Designing a small binder for a Pseudomonas RHS repeat protein

A binder for the RHS repeat domain-containing protein of Pseudomonas aeruginosa faces a mixed surface: strands bearing aromatic and aliphatic side chains, joined by loops rich in aspartate and asparagine. It must cover the oily patches without stranding polar groups away from water. All structures and effects here come from computation, not experiment.

Target sequence: AYDELGRLLRAVGAGGQTRSFAYDLNDNPVGETNPRQFAHSQTFDALDRLVGQSDPLGGKTQLAYDAQDNLTEVKDPRGDTTRY

The starting binder, a helical 69-residue miniprotein, is the initial lead: SKAERLMREAEELLASEPKSDKQRRMLQILLTYYLQFQTVLQKGGDPAKEERHQKQLERGIEIAKKEMQ

Predicted starting complex, target first:
């Protein structure tokens, strides 16, 4: 399902589960909801780049980019860092 | 088109079942990139933003393919 602006509002995932999506005023997907569970959420910088995401249990993942917008680092909730 | 190919590749990866928390988190990142590109394509009228998000998605697909291997 899509809204009038063409943004994906709902999708059926593997196993038949429905995921709903929410967007900010810059059309960034800031959240995913499930009627029976807590949602994931996402944060973005002023350049609309994903810099953080939270899981339903509050674990936070952080992302970093270089000057050419390449993803360079992902830090998981335990502090383990992957570099690219 | 390239855009259609990238969207299809992302959708295929997103349908995968992650086997670790690292894979699951990468697929969530890929989903976010996919949604950003999908939205800017549907709205149109902003070629620079389309290019930025296309590049972001393409890079995310490359990383996710390696992570899922």
């Amino acid at each position: 399902a899509y809204d009038e602006l063409g943004r994906l509002l709902r999708a059926v995932g593997a196993g038949g589960q429905t995921r709903s999506f929410a967007y900010d005023l810059n059309d960034n997907p800031v959240g995913e909801t499930n009627p029976r569970q807590f949602a994931h959420s996402q944060t973005f910088d002023a350049l609309d780049r994903l810099v953080g995401q939270s899981d339903p249990l509050g674990g936070k993942t952080q992302l970093a980019y270089d000057a050419q917008d390449n993803l360079t680092e992902v830090k998981d909730p335990r502090g383990d860092t992957t570099r690219y | 088109s390239k855009a259609e190919r990238l969207m299809r590749e992302a959708e295929e990866l997103l349908a995968s079942e992650p086997k670790s928390d690292k894979q699951r988190r990468m697929l969530q990142i890929l989903l976010t990139y996919y949604l950003q590109f999908q939205t800017v394509l549907q709205k149109g009228g902003d070629p620079a933003k389309e290019e930025r998000h296309q590049k972001q998605l393409e890079r995310g697909i490359e990383i996710a393919k390696k992570e899922m291997q």

Each variant is built on the current lead and compared with it. Mutated residues are always the binder's, and the partners they contact are the target's.

What do Q28R and L35M do? In helix 2, Gln28 hydrogen-bonds to Glu32, and Leu35 rests on Leu8, Phe21 and Pro29.

Prediction: The pair is neutral and is not kept. Arg28 forms a salt bridge with Glu32, perhaps offset by the like charge of the target's Arg19. Met35 trades Leu8 for Tyr23.

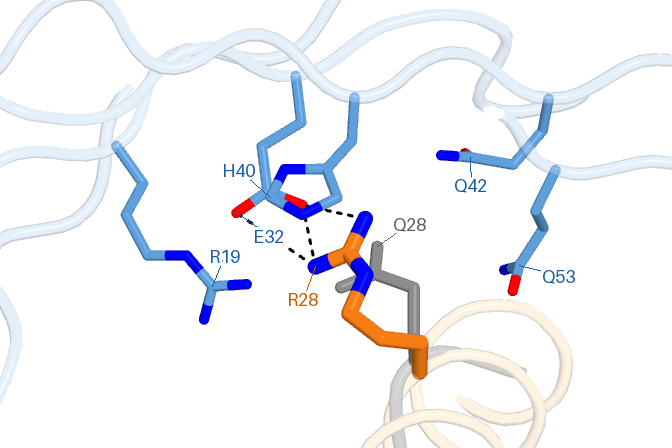
Q28R near the target's Arg19, Glu32 and His40, with the old side chain gray, the new one orange and target residues blue. Dashes in these pictures mark polar contacts in a single prediction; the text follows the consensus of the predictions, so the two can differ.

How about L31M, L35I and K49I? Both leucines touch Phe21, while Lys49, in helix 3, binds Asp48 and the Asn26 backbone.

Prediction: Computed affinity holds level, so the lead stays. Ile35 adds Tyr23, whereas Met31 and Ile49 lose their partners.

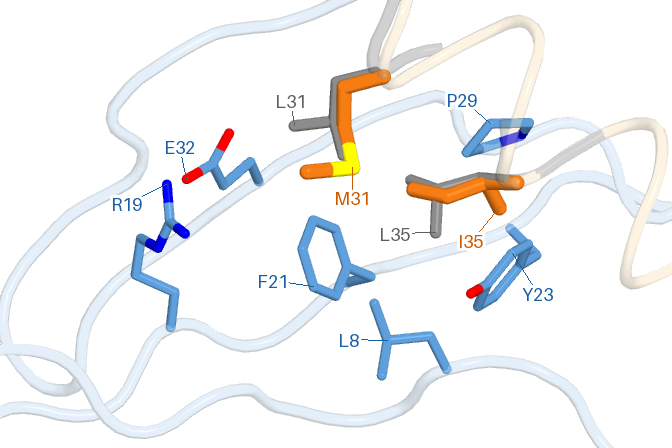
L35I and L31M by the target's Leu8, Phe21 and Tyr23.

Does R59N matter, given that Arg59 in helix 3 has no lasting partner?

Prediction: It makes no appreciable difference and is set aside, although Asn59 hydrogen-bonds to the Leu71 backbone.

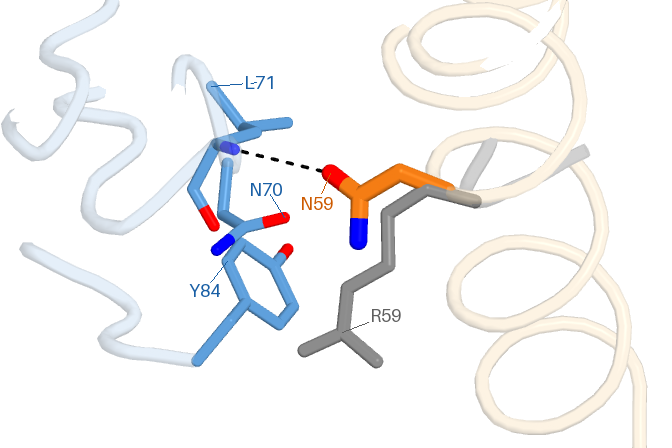
R59N near the target's Asn70 and Leu71.

What follows from R25I, T32I and L35M? Arg25 contacts Gln53, Asp76 and Pro77, Thr32 lies over Pro29, Phe44 and Leu50, and Leu35 touches Phe21.

Prediction: Modelled affinity increases, and all three enter the lead. Ile25 retains only Asp76, Met35 reaches Tyr23, and Ile32 adds the target's Gln42. Replacing a hydroxyl with hydrocarbon over an oily patch plausibly helps, though T32I is not tested alone.

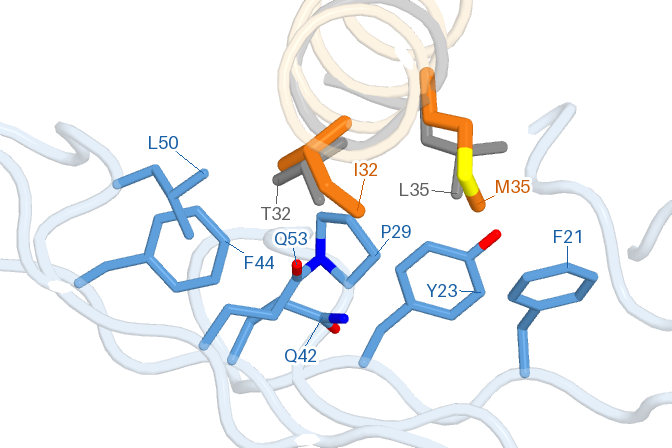
T32I and L35M against the target's Phe21, Pro29, Phe44 and Leu50.

And D21L, Q36L and R52E? Asp21 pairs with Arg78, Gln36 hydrogen-bonds to Asn28 and the Asp48 backbone, and Arg52 pairs with Asp69.

Prediction: This variant is expected to hurt and is dropped. The leucines make nonpolar contacts and Glu52 finds no partner, so the lost salt bridges and hydrogen bonds are the likely cost.

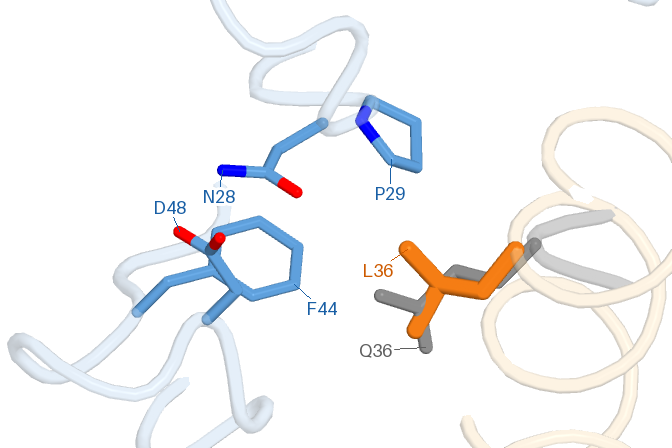
Q36L among the target's Asn28, Phe44 and Asp48.

What about I25R, V40A and E51R? Ile25 leans on Asp76, while Val40 and Glu51 have no steady partners.

Prediction: The net effect is neutral, leaving the lead unchanged. Arg25 gains a salt bridge with Asp76, possibly countered by the target's nearby Arg78.

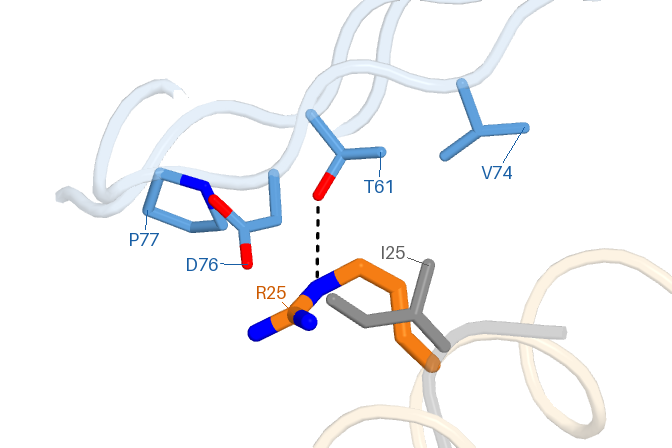
I25R beside the target's Thr61, Asp76 and Pro77.

How do Q28F, Q36E and E67S fare? Gln28 now hydrogen-bonds to His40, Gln36 holds Asn28 and Asp48, and Glu67 grazes Tyr84.

Prediction: They are predicted to impair binding and are discarded. Phe28 and Glu36 make contacts without hydrogen bonds, and Ser67 makes none. Glutamate cannot donate to a backbone carbonyl and may be repelled by the target's Asp48.

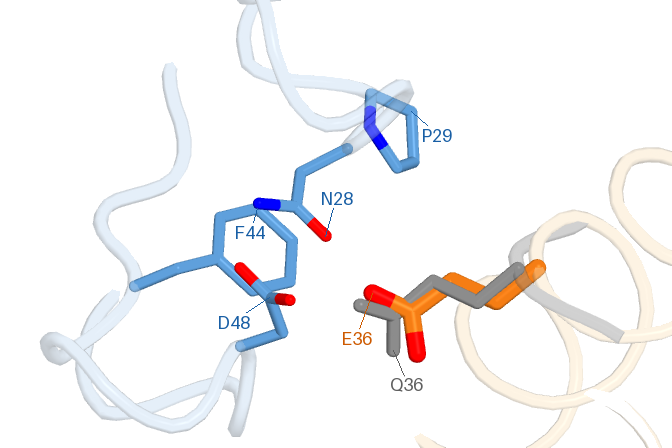
Q36E near the target's Asn28 and Asp48.

What if Q28R comes with M35L? Gln28 binds His40, and Met35 covers Phe21, Tyr23 and Pro29.

Prediction: Little changes, and neither is adopted. Arg28 again pairs with Glu32, while Leu35 swaps Tyr23 for Leu8, suggesting that either hydrophobic side chain fits.

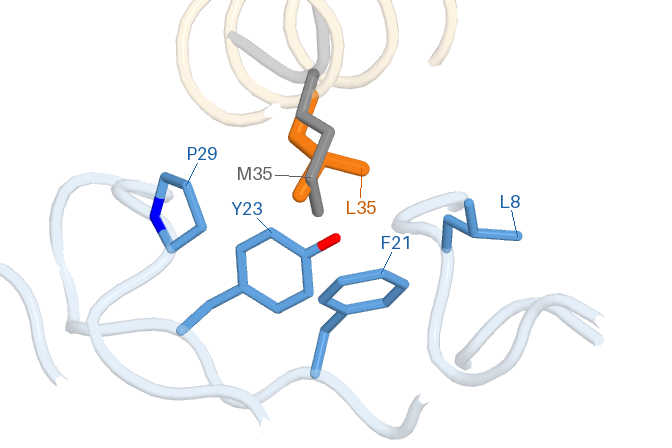
M35L by the target's Leu8, Phe21 and Tyr23.

And Q28R with Q56M? Gln28 binds His40, while Gln56 in helix 3 only brushes Asp48 and Arg49.

Prediction: The combination is expected to help and becomes the lead. Arg28 pairs with Glu32, and Met56 settles against Arg49 and Tyr65. Since earlier Q28R variants were neutral, the methionine's packing may matter more, though it is not isolated.

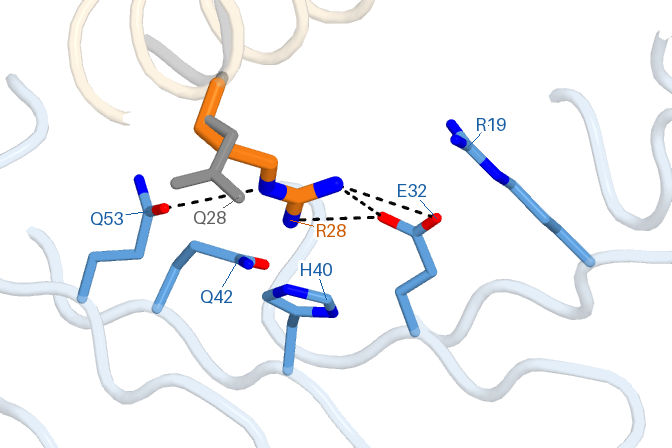
Q28R near the target's Arg19, Glu32 and His40.

What does E51R do alone, at a helix 3 position with no steady target contact?

Prediction: It is predicted to be beneficial and is carried forward. Arg51 has no partner either, so direct contact cannot explain this. The binder's Lys49 gains a salt bridge with Asp48, and added positive charge may suit the target's acidic loops.

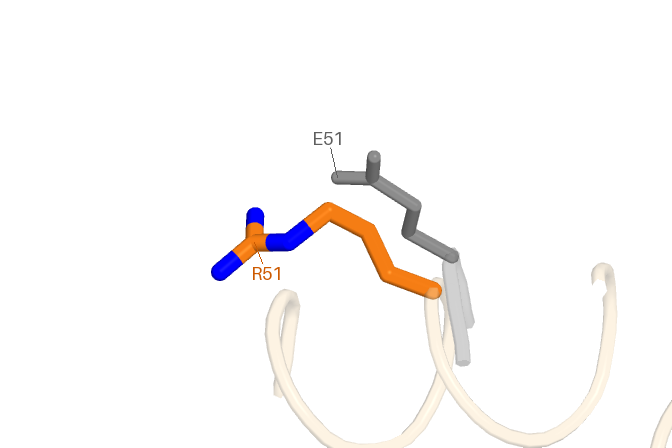
E51R, with no target residue close enough to draw.

What comes of K22I, R28I and Q42M? Lys22 touches Thr82, Arg28 engages Glu32 and His40, and the binder's Gln42 touches Gly6.

Prediction: Computed affinity decreases sharply, and the lead stands. All three replacements only skim the target. Losing the Glu32 salt bridge and two positive charges probably contributes.

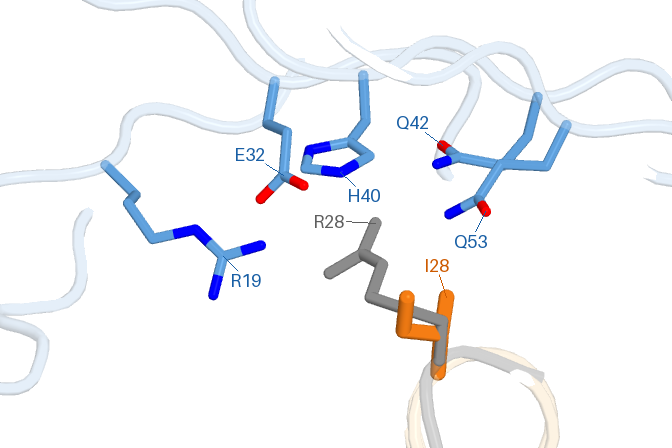
R28I near the target's Glu32, His40 and Gln53.

Does V40A alone matter, with Val40 lacking a stable partner?

Prediction: It is neutral and is not retained. Ala40 also stays clear of the target.

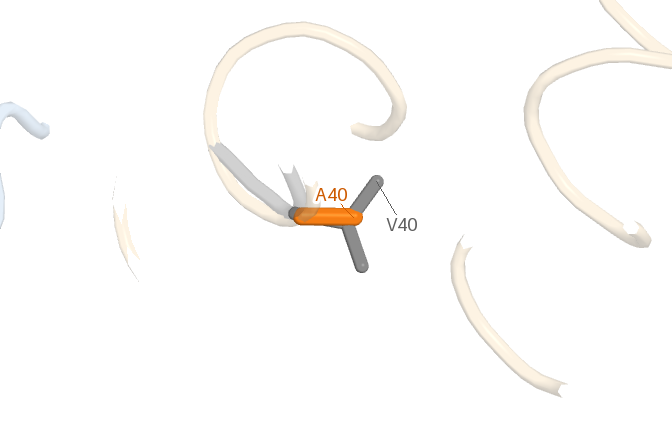
V40A, with no target residue near enough to show.

What of T39Y, Q42M and I63A? Thr39 touches Arg7 and Asp27, Gln42 touches Gly6, and Ile63 in helix 3 lies on Tyr84.

Prediction: The set is strongly deleterious and is rejected. Tyr39 adds a hydrogen bond to Asp27, and the others keep their partners, so contacts explain little. Alanine may cover Tyr84 too thinly.

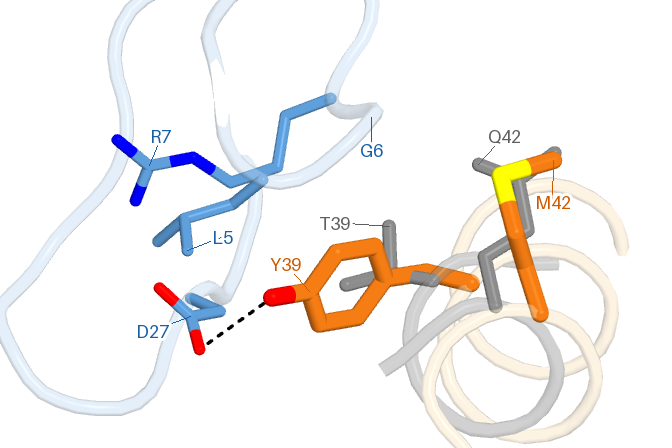
T39Y and Q42M by the target's Gly6, Arg7 and Asp27.

How do Y33I, Q36N and R59I compare? Tyr33 rests on Leu50 and hydrogen-bonds to Tyr65, Gln36 links Asn28 and Asp48, and Arg59 grazes Leu71.

Prediction: Modelled binding is greatly impaired, so none is kept. Ile33 loses both partners, Ile59 makes only glancing contact, and Asn36 seems too short for glutamine's hydrogen bonds.

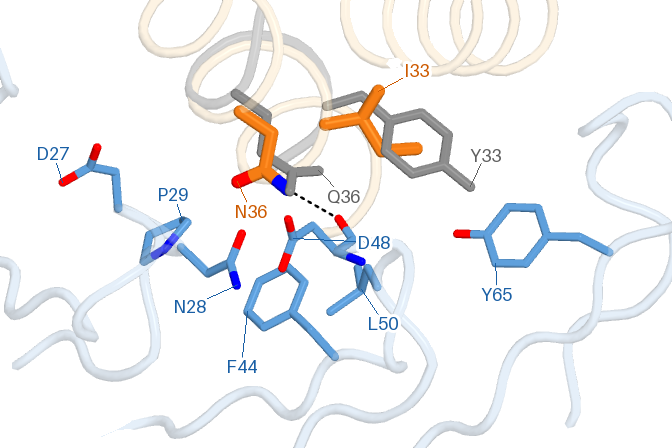
Q36N and Y33I near the target's Asn28, Asp48, Leu50 and Tyr65.

What happens with R28Y, I29L and R59V? Arg28 pairs with Glu32, Ile29 spans Leu50, Leu63 and Val74, and Arg59 brushes Leu71.

Prediction: Predicted affinity decreases, and the variant is abandoned. Tyr28 hydrogen-bonds to Glu32 without charge pairing, Val59 scarcely engages, and Leu29 keeps only Leu63. Isoleucine's branching may fit that patch better.

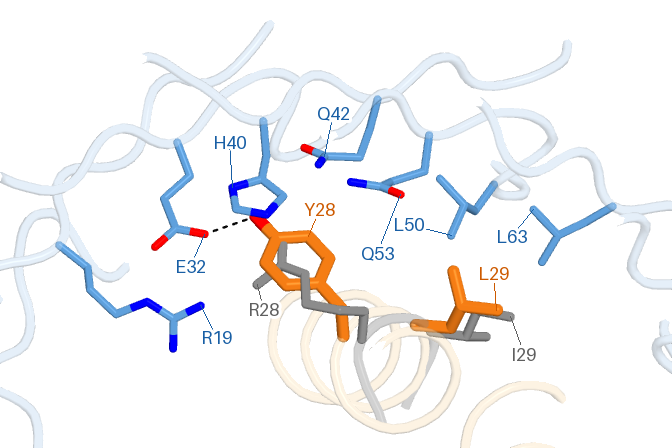
R28Y and I29L by the target's Glu32, Leu50 and Leu63.

And K22Y with I63A, where Lys22 touches Thr82 and Ile63 touches Tyr84?

Prediction: These are expected to hurt badly and are left out. Tyr22 hydrogen-bonds to Thr82 and Tyr84, but Ala63 loses contact. Both I63A variants fare poorly, hinting that bulk matters there.

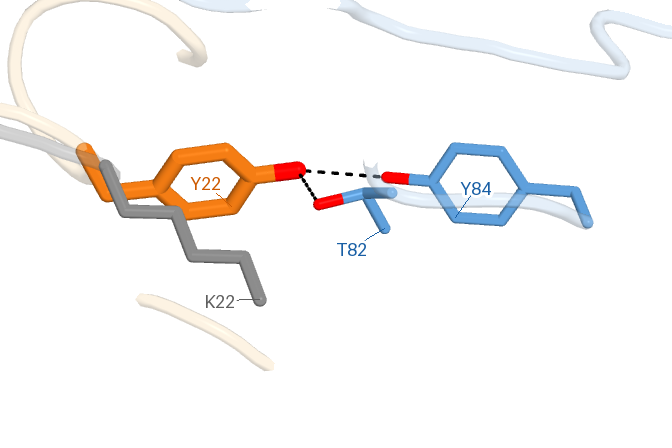
K22Y beside the target's Thr82 and Tyr84.

What do M35E, Q42E and R59N bring? Met35 covers Phe21, Tyr23 and Pro29, Gln42 touches Gly6, and Arg59 skims Leu71.

Prediction: Together they are predicted to improve binding and join the lead. Glu35 keeps methionine's partners and hydrogen-bonds to Tyr23, Glu42 loses contact, and Asn59 binds the Leu71 backbone. The new hydrogen bonds may be responsible, although R59N alone was neutral in the starting binder.

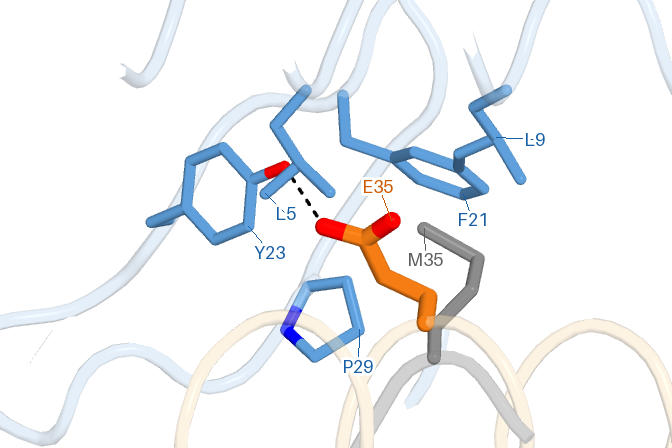
M35E against the target's Phe21, Tyr23 and Pro29.

This is the best design overall, predicted to bind far better than the start. It carries R25I, Q28R, T32I, L35E, Q42E, E51R, Q56M and R59N: SKAERLMREAEELLASEPKSDKQRIMLRILLIYYEQFQTVLEKGGDPAKERRHQKMLENGIEIAKKEMQ

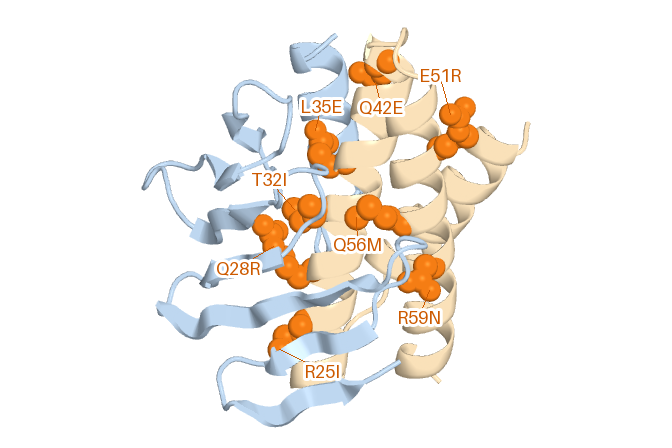
The final complex, with the target pale blue, the binder pale orange and mutated side chains as orange spheres.

What does this target want? The predictions favor a hydrophobic center on binder helix 2: Ile29 on the target's Leu50, Leu63 and Val74, Ile32 over Pro29 and Phe44, and Tyr33 reaching Leu50 and Tyr65. Helix 3 extends this cover with Met56 on the target's Tyr65 and Ile63 on Tyr84.

Around that center, they favor matched polar groups. The binder's Gln36 hydrogen-bonds to Asn28 and the Asp48 backbone, and every variant replacing it fares worse. Binder residues Arg28, Lys43, Lys49 and Arg52 meet the target's Glu32, Asp27, Asp48 and Asp69, respectively, and position 51 prefers arginine to glutamate. Position 35 accepts hydrophobic side chains or a glutamate reaching the target's Tyr23.

The predictions argue against shrinking binder positions 33, 36 or 63, or putting bulky uncharged residues at 28, though these lessons come from combined mutations.